The binder covers a surface of its target, a DUF5634 family protein from Amphibacillus, made of strands and their adjoining loops. Leucine, proline and phenylalanine side chains lie there alongside glutamates and arginine. The binder, a 63-residue miniprotein, meets them with its first two helices.

Target sequence: MQQLYYADVHRHLANNLKQIQQQHQFEHLTIYEKNIENEILHLGYEIKRKQTTFRIYLRYLKLEQQSLLPFTPVWTCEKIEDNHLTKRGYDSFLEALLSINKQTYPSDKKQSS

Starting binder: QASREETEKFFRLMRKAARLLKEDYGGDNEDYRKYQVKFFEELAKFYGLSPYFVDYFIKLLKQ

A model of the two together, with the target as the first chain:
């Protein structure tokens, strides 16, 4: 694991945004950024499909000079529907992104813990 | 290389990170503990502390 810079992470997200939008045709796709207690940063995407909002992000510790350290390699996917929030972890961004498509289809299957 | 101020920031951030990770994921498990060691090694390097002492620093947090 190596420290990252905020500008590099944000640029990477922005550069991939058009490709994700074209491949999945989400109603709304933006960069998601939330600061928690001045030192914790959630950074990723917010995605809307009809009545459901999803957020796919990594969690970072904010250091001086805009340096970031990710807390975990696991991508968090939040699902917000009817004011109910659920979270799942995924080992990759792609797995998290693909899960959004399966969760919005009638034949979606739950995985057991 | 670490100043007193840098050392104090390191331990404050280390303590905060350990608490927040436990809260966010609902507990400790082996995979997250292994990742936390690597995370604290990088944090130590950033502030000019030796990463070889991270296991000792983790024991201090658990006391």
């Amino acid at each position: 694991m190596q420290q990252l810079y905020y500008a590099d992470v944000h640029r990477h997200l922005a550069n991939n945004l058009k490709q994700i939008q074209q491949q999945h045709q989400f109603e709304h796709l933006t960069i998601y950024e939330k600061n928690i207690e001045n030192e914790i940063l959630h950074l990723g995407y917010e995605i809307k499909r009809k009545q459901t909002t999803f957020r796919i992000y990594l969690r970072y510790l904010k250091l001086e000079q805009q340096s970031l350290l990710p807390f975990t390699p696991v991508w968090t996917c939040e699902k917000i529907e009817d004011n109910h929030l659920t979270k799942r972890g995924y080992d990759s961004f792609l797995e998290a992104l693909l899960s959004i498509n399966k969760q919005t289809y009638p034949s979606d299957k739950k995985q057991s813990s | 290389q670490a100043s007193r101020e840098e050392t104090e920031k390191f331990f404050r951030l280390m303590r905060k990170a350990a608490r927040l990770l436990k809260e966010d994921y609902g507990g400790d498990n082996e995979d997250y503990r292994k990742y936390q060691v690597k995370f604290f090694e990088e944090l130590a390097k950033f502030y000019g502390l030796s990463p070889y002492f991270v296991d000792y620093f983790i024991k201090l947090l658990k006391q």

All structures and effects described here come from computation, not experiment. Each round mutates the incumbent, the best binder so far, and is judged against it.

## Round 1: K9N

K9N is a predicted regression from the incumbent. Binder K9, in helix 1, forms a salt bridge with target E64, whereas the variant cannot be placed reliably. Asparagine probably lacks the reach and charge for that pairing.

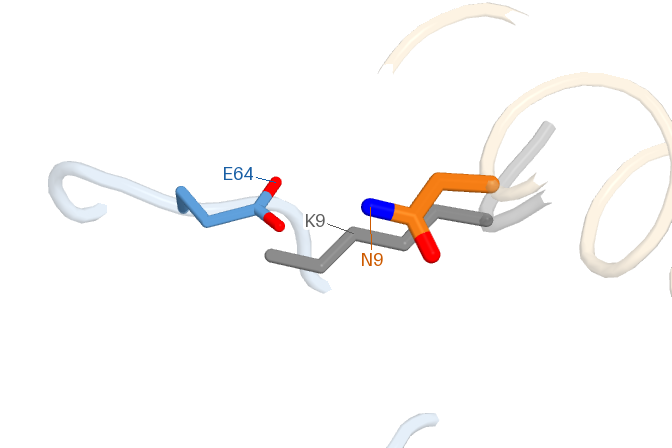
K9N beside target E64, with the old side chain gray, the new one orange and the target's residues blue. In every panel, a dashed line is a polar contact in that particular model; the description keeps to bonds found in a majority of the models.

## Round 2: F46N/Y47N

For F46N/Y47N, we expect much weaker binding. In helix 2, binder F46 rests against target Q3, L63, E64 and S67, while binder Y47 touches and hydrogen-bonds to target E64. No dependable pose emerges with the asparagines, plausibly because so much aromatic surface is gone.

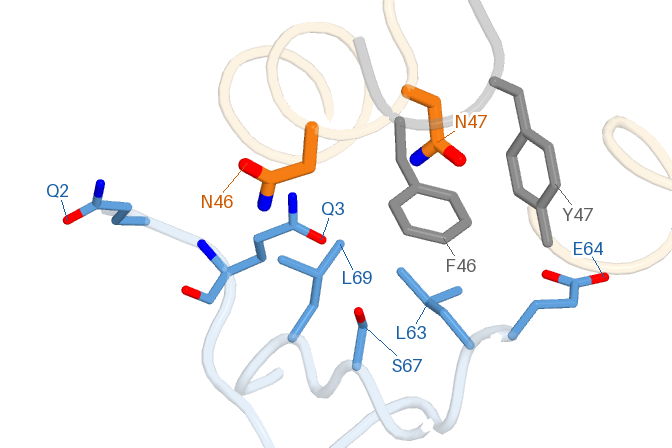
F46N/Y47N laid onto the earlier pose, near target Q3, L63, E64 and S67.

## Round 3: K38P

Modelling K38P gives essentially unaltered binding, and the incumbent stays. Binder K38 only grazes target M1, and proline makes no lasting contact. Binder Y35 loses contacts with target M1, P70 and F71, while binder D24 gains a salt bridge to target R88; these changes may offset each other.

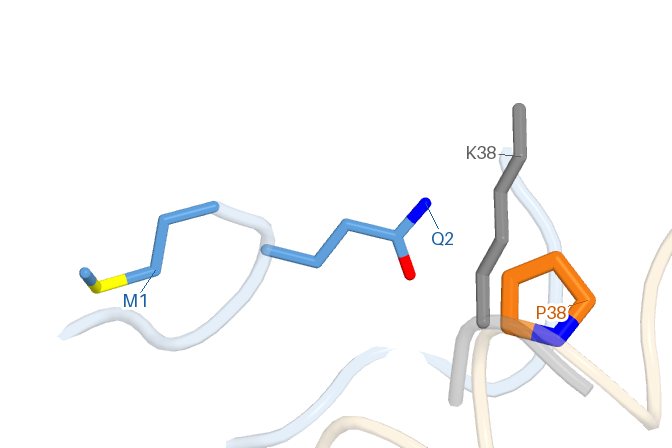
K38P near target M1 and Q2.

## Round 4: L13R/F46Y

The call for L13R/F46Y is that predicted binding is sharply up, and both mutations are kept. Binder L13 lay against target E39 and L61. Arginine retains the leucine contact, forms a salt bridge with the glutamate and hydrogen-bonds to the target K62 backbone. Its hydrocarbon stem and charged tip seem suited to this mixed patch.

Binder Y46 stays against target L63, gives up target Q3 and S67, and hydrogen-bonds to the target E64 backbone. Binder K9 loses its salt bridge. This round alone cannot apportion the gain.

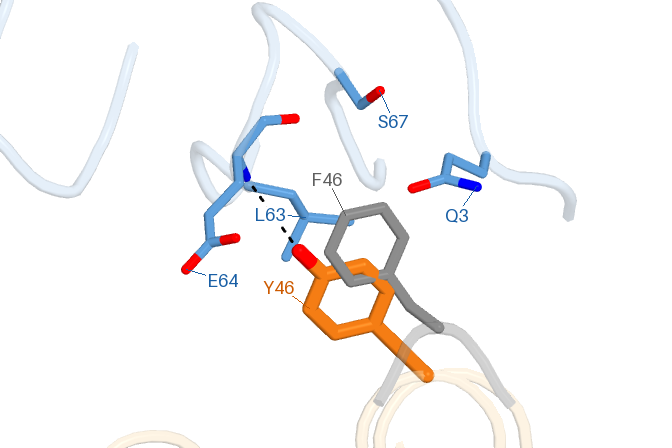
F46Y among target Q3, L63, E64 and S67.

## Round 5: L20K/E23A

L20K/E23A is a large computed step back. Binder L20 contacts target I40, R59 and F71, and binder E23 pairs with that arginine. The variant has no trustworthy pose. Adding a positive charge near target R59 while removing a negative one is a likely cause.

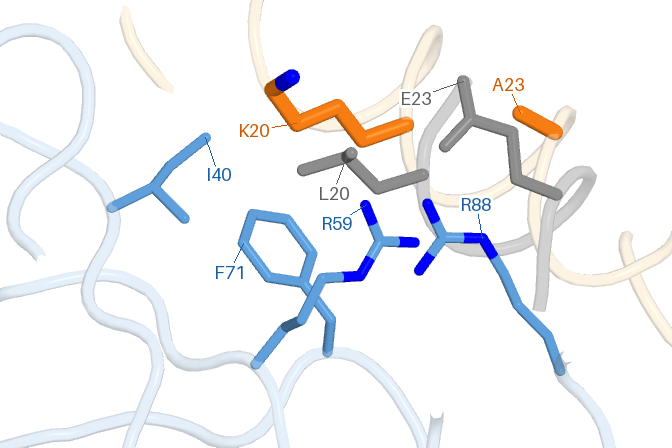
L20K/E23A with target I40, R59, F71 and R88.

## Round 6: Y35I/E42D

Y35I/E42D is expected to bind far more weakly than the incumbent. Binder Y35 lies against target M1 and P73, but isoleucine touches target T72 instead. Shortening binder E42 preserves contact with target L69 but not M1. Both mutations thus withdraw from the target's N-terminal methionine, which may contribute to the loss.

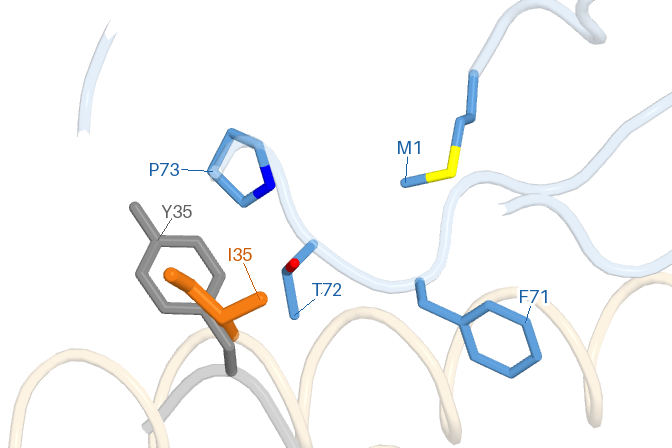
Y35I with target M1, F71, T72 and P73.

## Round 7: D24E

The model reports severely impaired binding for D24E. Binder D24 forms a salt bridge with target R59, hydrogen-bonds to target T72, touches target V74 and shares a backbone hydrogen bond with target G89. Glutamate keeps only the arginine as a partner, and the pose shifts. The charge is unchanged, so the extra methylene appears to spoil the fit.

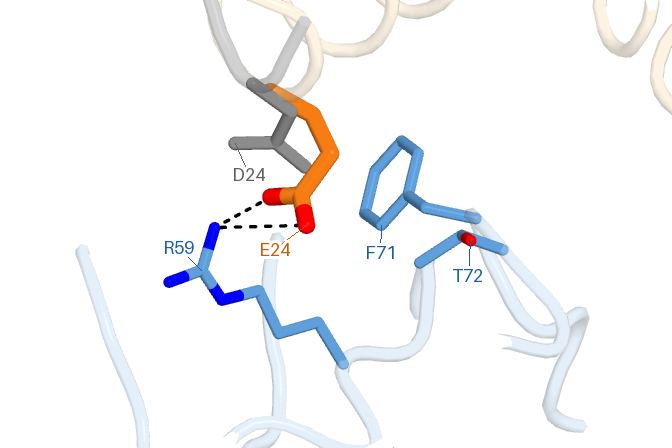
D24E near target R59, F71 and T72, with the old binder laid onto the new pose.

## Round 8: D24Q

For D24Q, predicted binding is steeply down. Glutamine still sits against target T72 and V74, but the salt bridge to target R59 becomes a hydrogen bond, and this position's hydrogen bonds to target T72 and G89 disappear. Both length and charge may matter here.

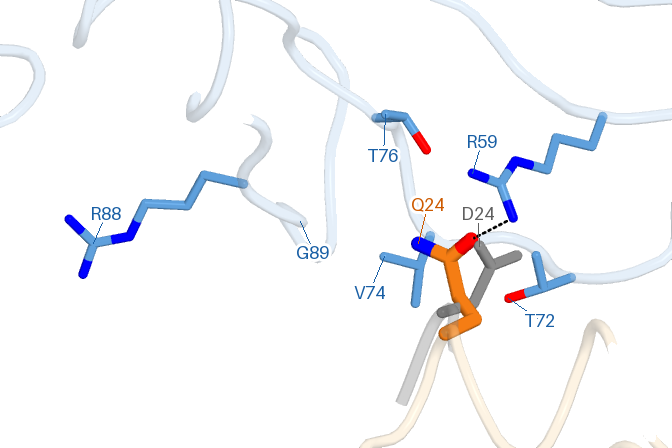
D24Q with target R59, T72, V74 and G89.

## Round 9: E23L/Y35S

E23L/Y35S marks a major predicted regression, with no reliable placement on the target. Leucine cannot reproduce the salt bridge from binder E23 to target R59, and serine is presumably too small to cover target M1 and P73. Either loss could dominate.

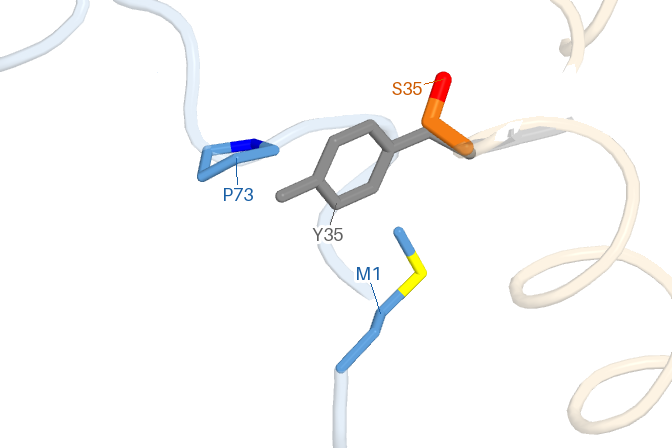
Y35S laid onto the earlier pose, beside target M1 and P73.

## Round 10: R13L

With R13L, we expect much weaker binding. Leucine can form neither the salt bridge to target E39 nor the side-chain hydrogen bond to the target K62 backbone, and the pose becomes uncertain. Because binder Y46 remains, this reversion isolates the arginine as important to the gain in round 4.

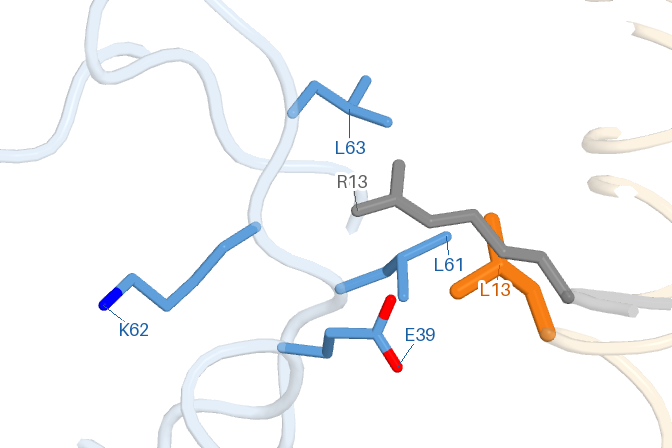
R13L with target E39, L61, K62 and L63.

## Round 11: L20E

Modelling L20E gives greatly impaired binding. The leucine's contacts with target I40, R59 and F71 give way to an unresolved pose. Although the arginine could attract a glutamate, burying a carboxylate beside nonpolar side chains probably costs more than it returns.

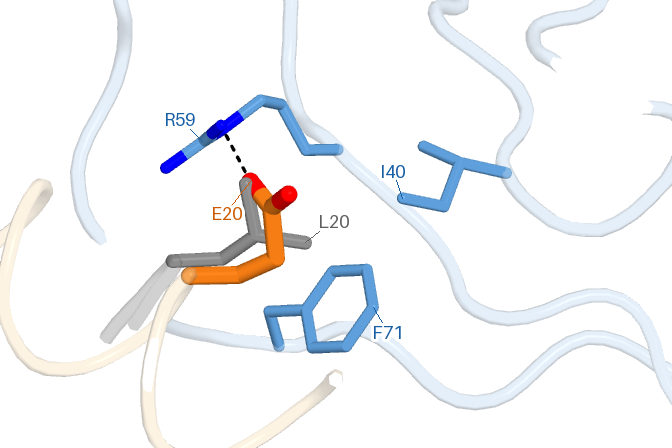
L20E with target I40, R59 and F71.

## Round 12: L20V

The prediction for L20V is that binding is up, making it the new incumbent. Valine gives up target I40 but keeps the packing against target R59 and F71 and the backbone hydrogen bond to that arginine. Binder K16 gains packing against target E39. A more compact nonpolar side chain may let helix 1 seat better.

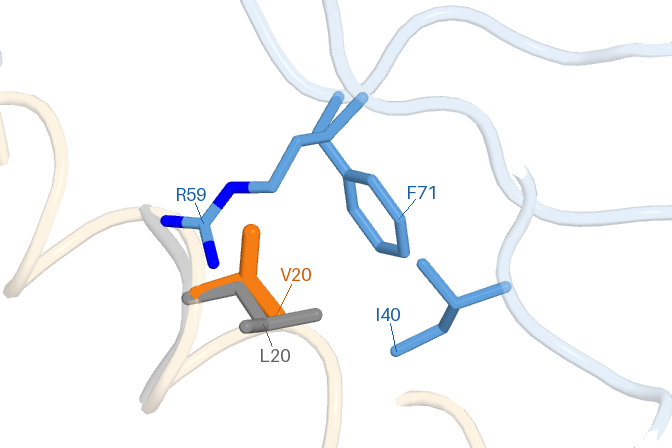
L20V with target I40, R59 and F71.

## Round 13: Y35W

Y35W is a computed improvement on the incumbent and is carried forward. Tryptophan meets target M1 and P73 just as tyrosine does, so the contacts alone do not explain the gain. Its broader ring may cover them more fully.

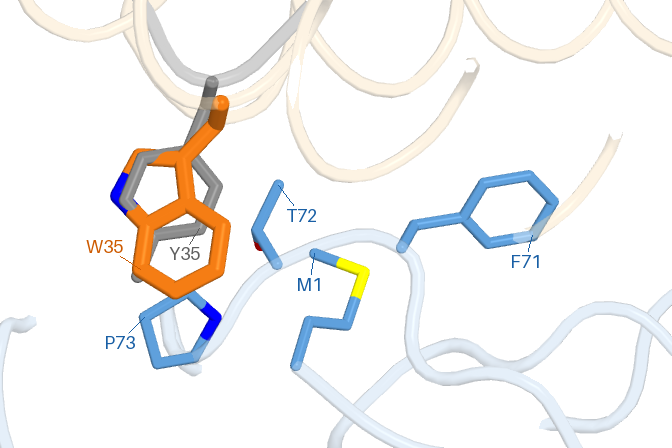
Y35W with target M1, F71, T72 and P73.

## Round 14: A17G

A17G is expected to weaken binding greatly. The methyl group of binder A17 rests on target F71, which glycine hardly reaches. Binder R13 also loses its salt bridge to target E39. Lost packing and a more flexible helix could both contribute.

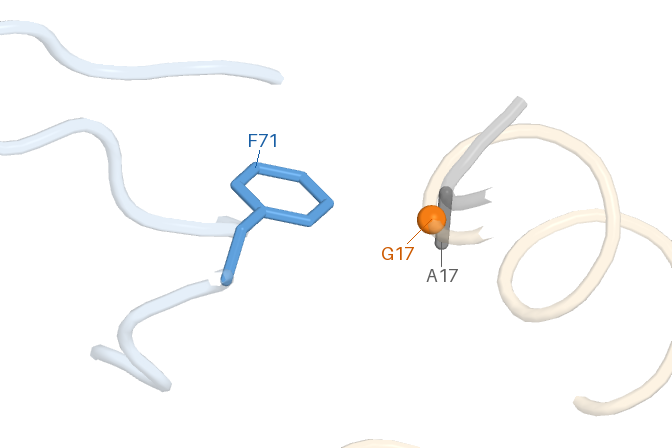
A17G beside target F71.

## Round 15: F39L

For F39L, the model returns strongly impaired binding. Binder F39 nestles among target M1, L61, L69, P70 and F71. Leucine no longer reaches target L61 or P70, suggesting that this patch needs the ring's size and shape as well as its hydrophobicity.

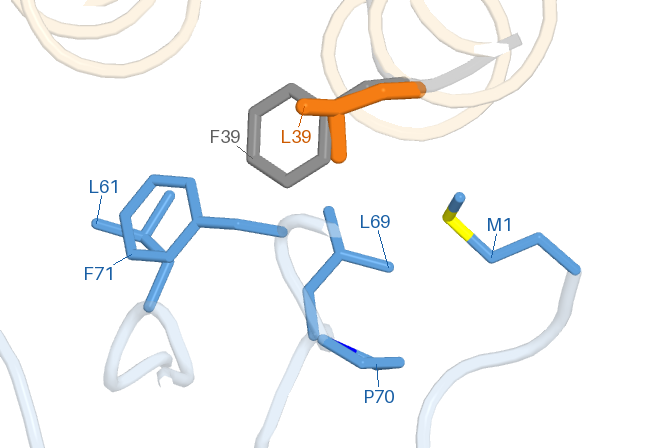
F39L among target M1, L61, L69, P70 and F71.

## Round 16: D24E/E41R

The call for D24E/E41R is that predicted binding is far down. Binder E24 keeps the salt bridge to target R59 and touches target T72 and V74, but loses the hydrogen bond to the threonine. Binder position 41 has no persistent target contact before or after. Together with round 7, this points to D24E as the likelier cause.

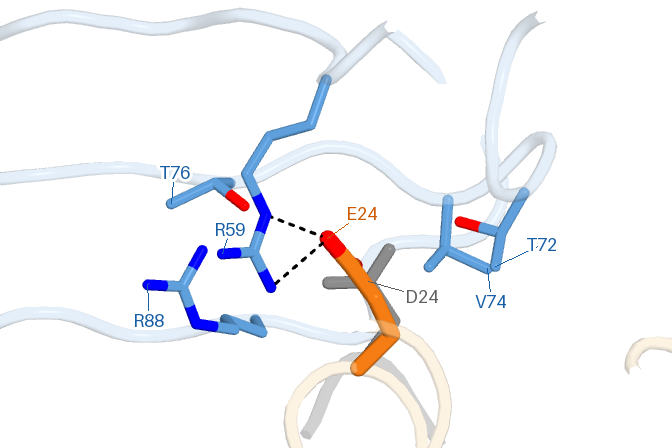
D24E with target R59, T72 and V74.

## The resulting design

The best design carries L13R/L20V/Y35W/F46Y. It is predicted to bind far better than the starting binder, and its interface is modelled with confidence.

Final binder: QASREETEKFFRRMRKAARVLKEDYGGDNEDYRKWQVKFFEELAKYYGLSPYFVDYFIKLLKQ

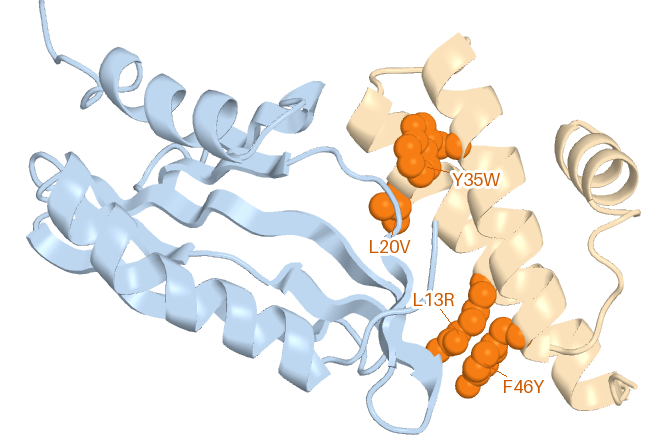
The final complex, with the target pale blue, the binder pale orange and the side chains that differ from the start as orange spheres.

On binder helix 1, the predictions favor arginine at 13 to span target E39, L61 and the K62 backbone, and compact nonpolar residues, alanine at 17 and valine at 20, against target F71. At binder position 24 they favor aspartate, which pairs with target R59 while hydrogen-bonding to target T72.

On helix 2 they favor aromatics: tryptophan at 35 over target M1 and P73, and phenylalanine at 39 in the hydrophobic patch. Binder E23, E42 and Y46 also contact the target, though none is tested alone.

The predictions argue against negative charge at binder position 20, and probably positive charge too, as well as a longer side chain at 24, glycine at 17, asparagine at 9 and smaller replacements for the interface aromatics.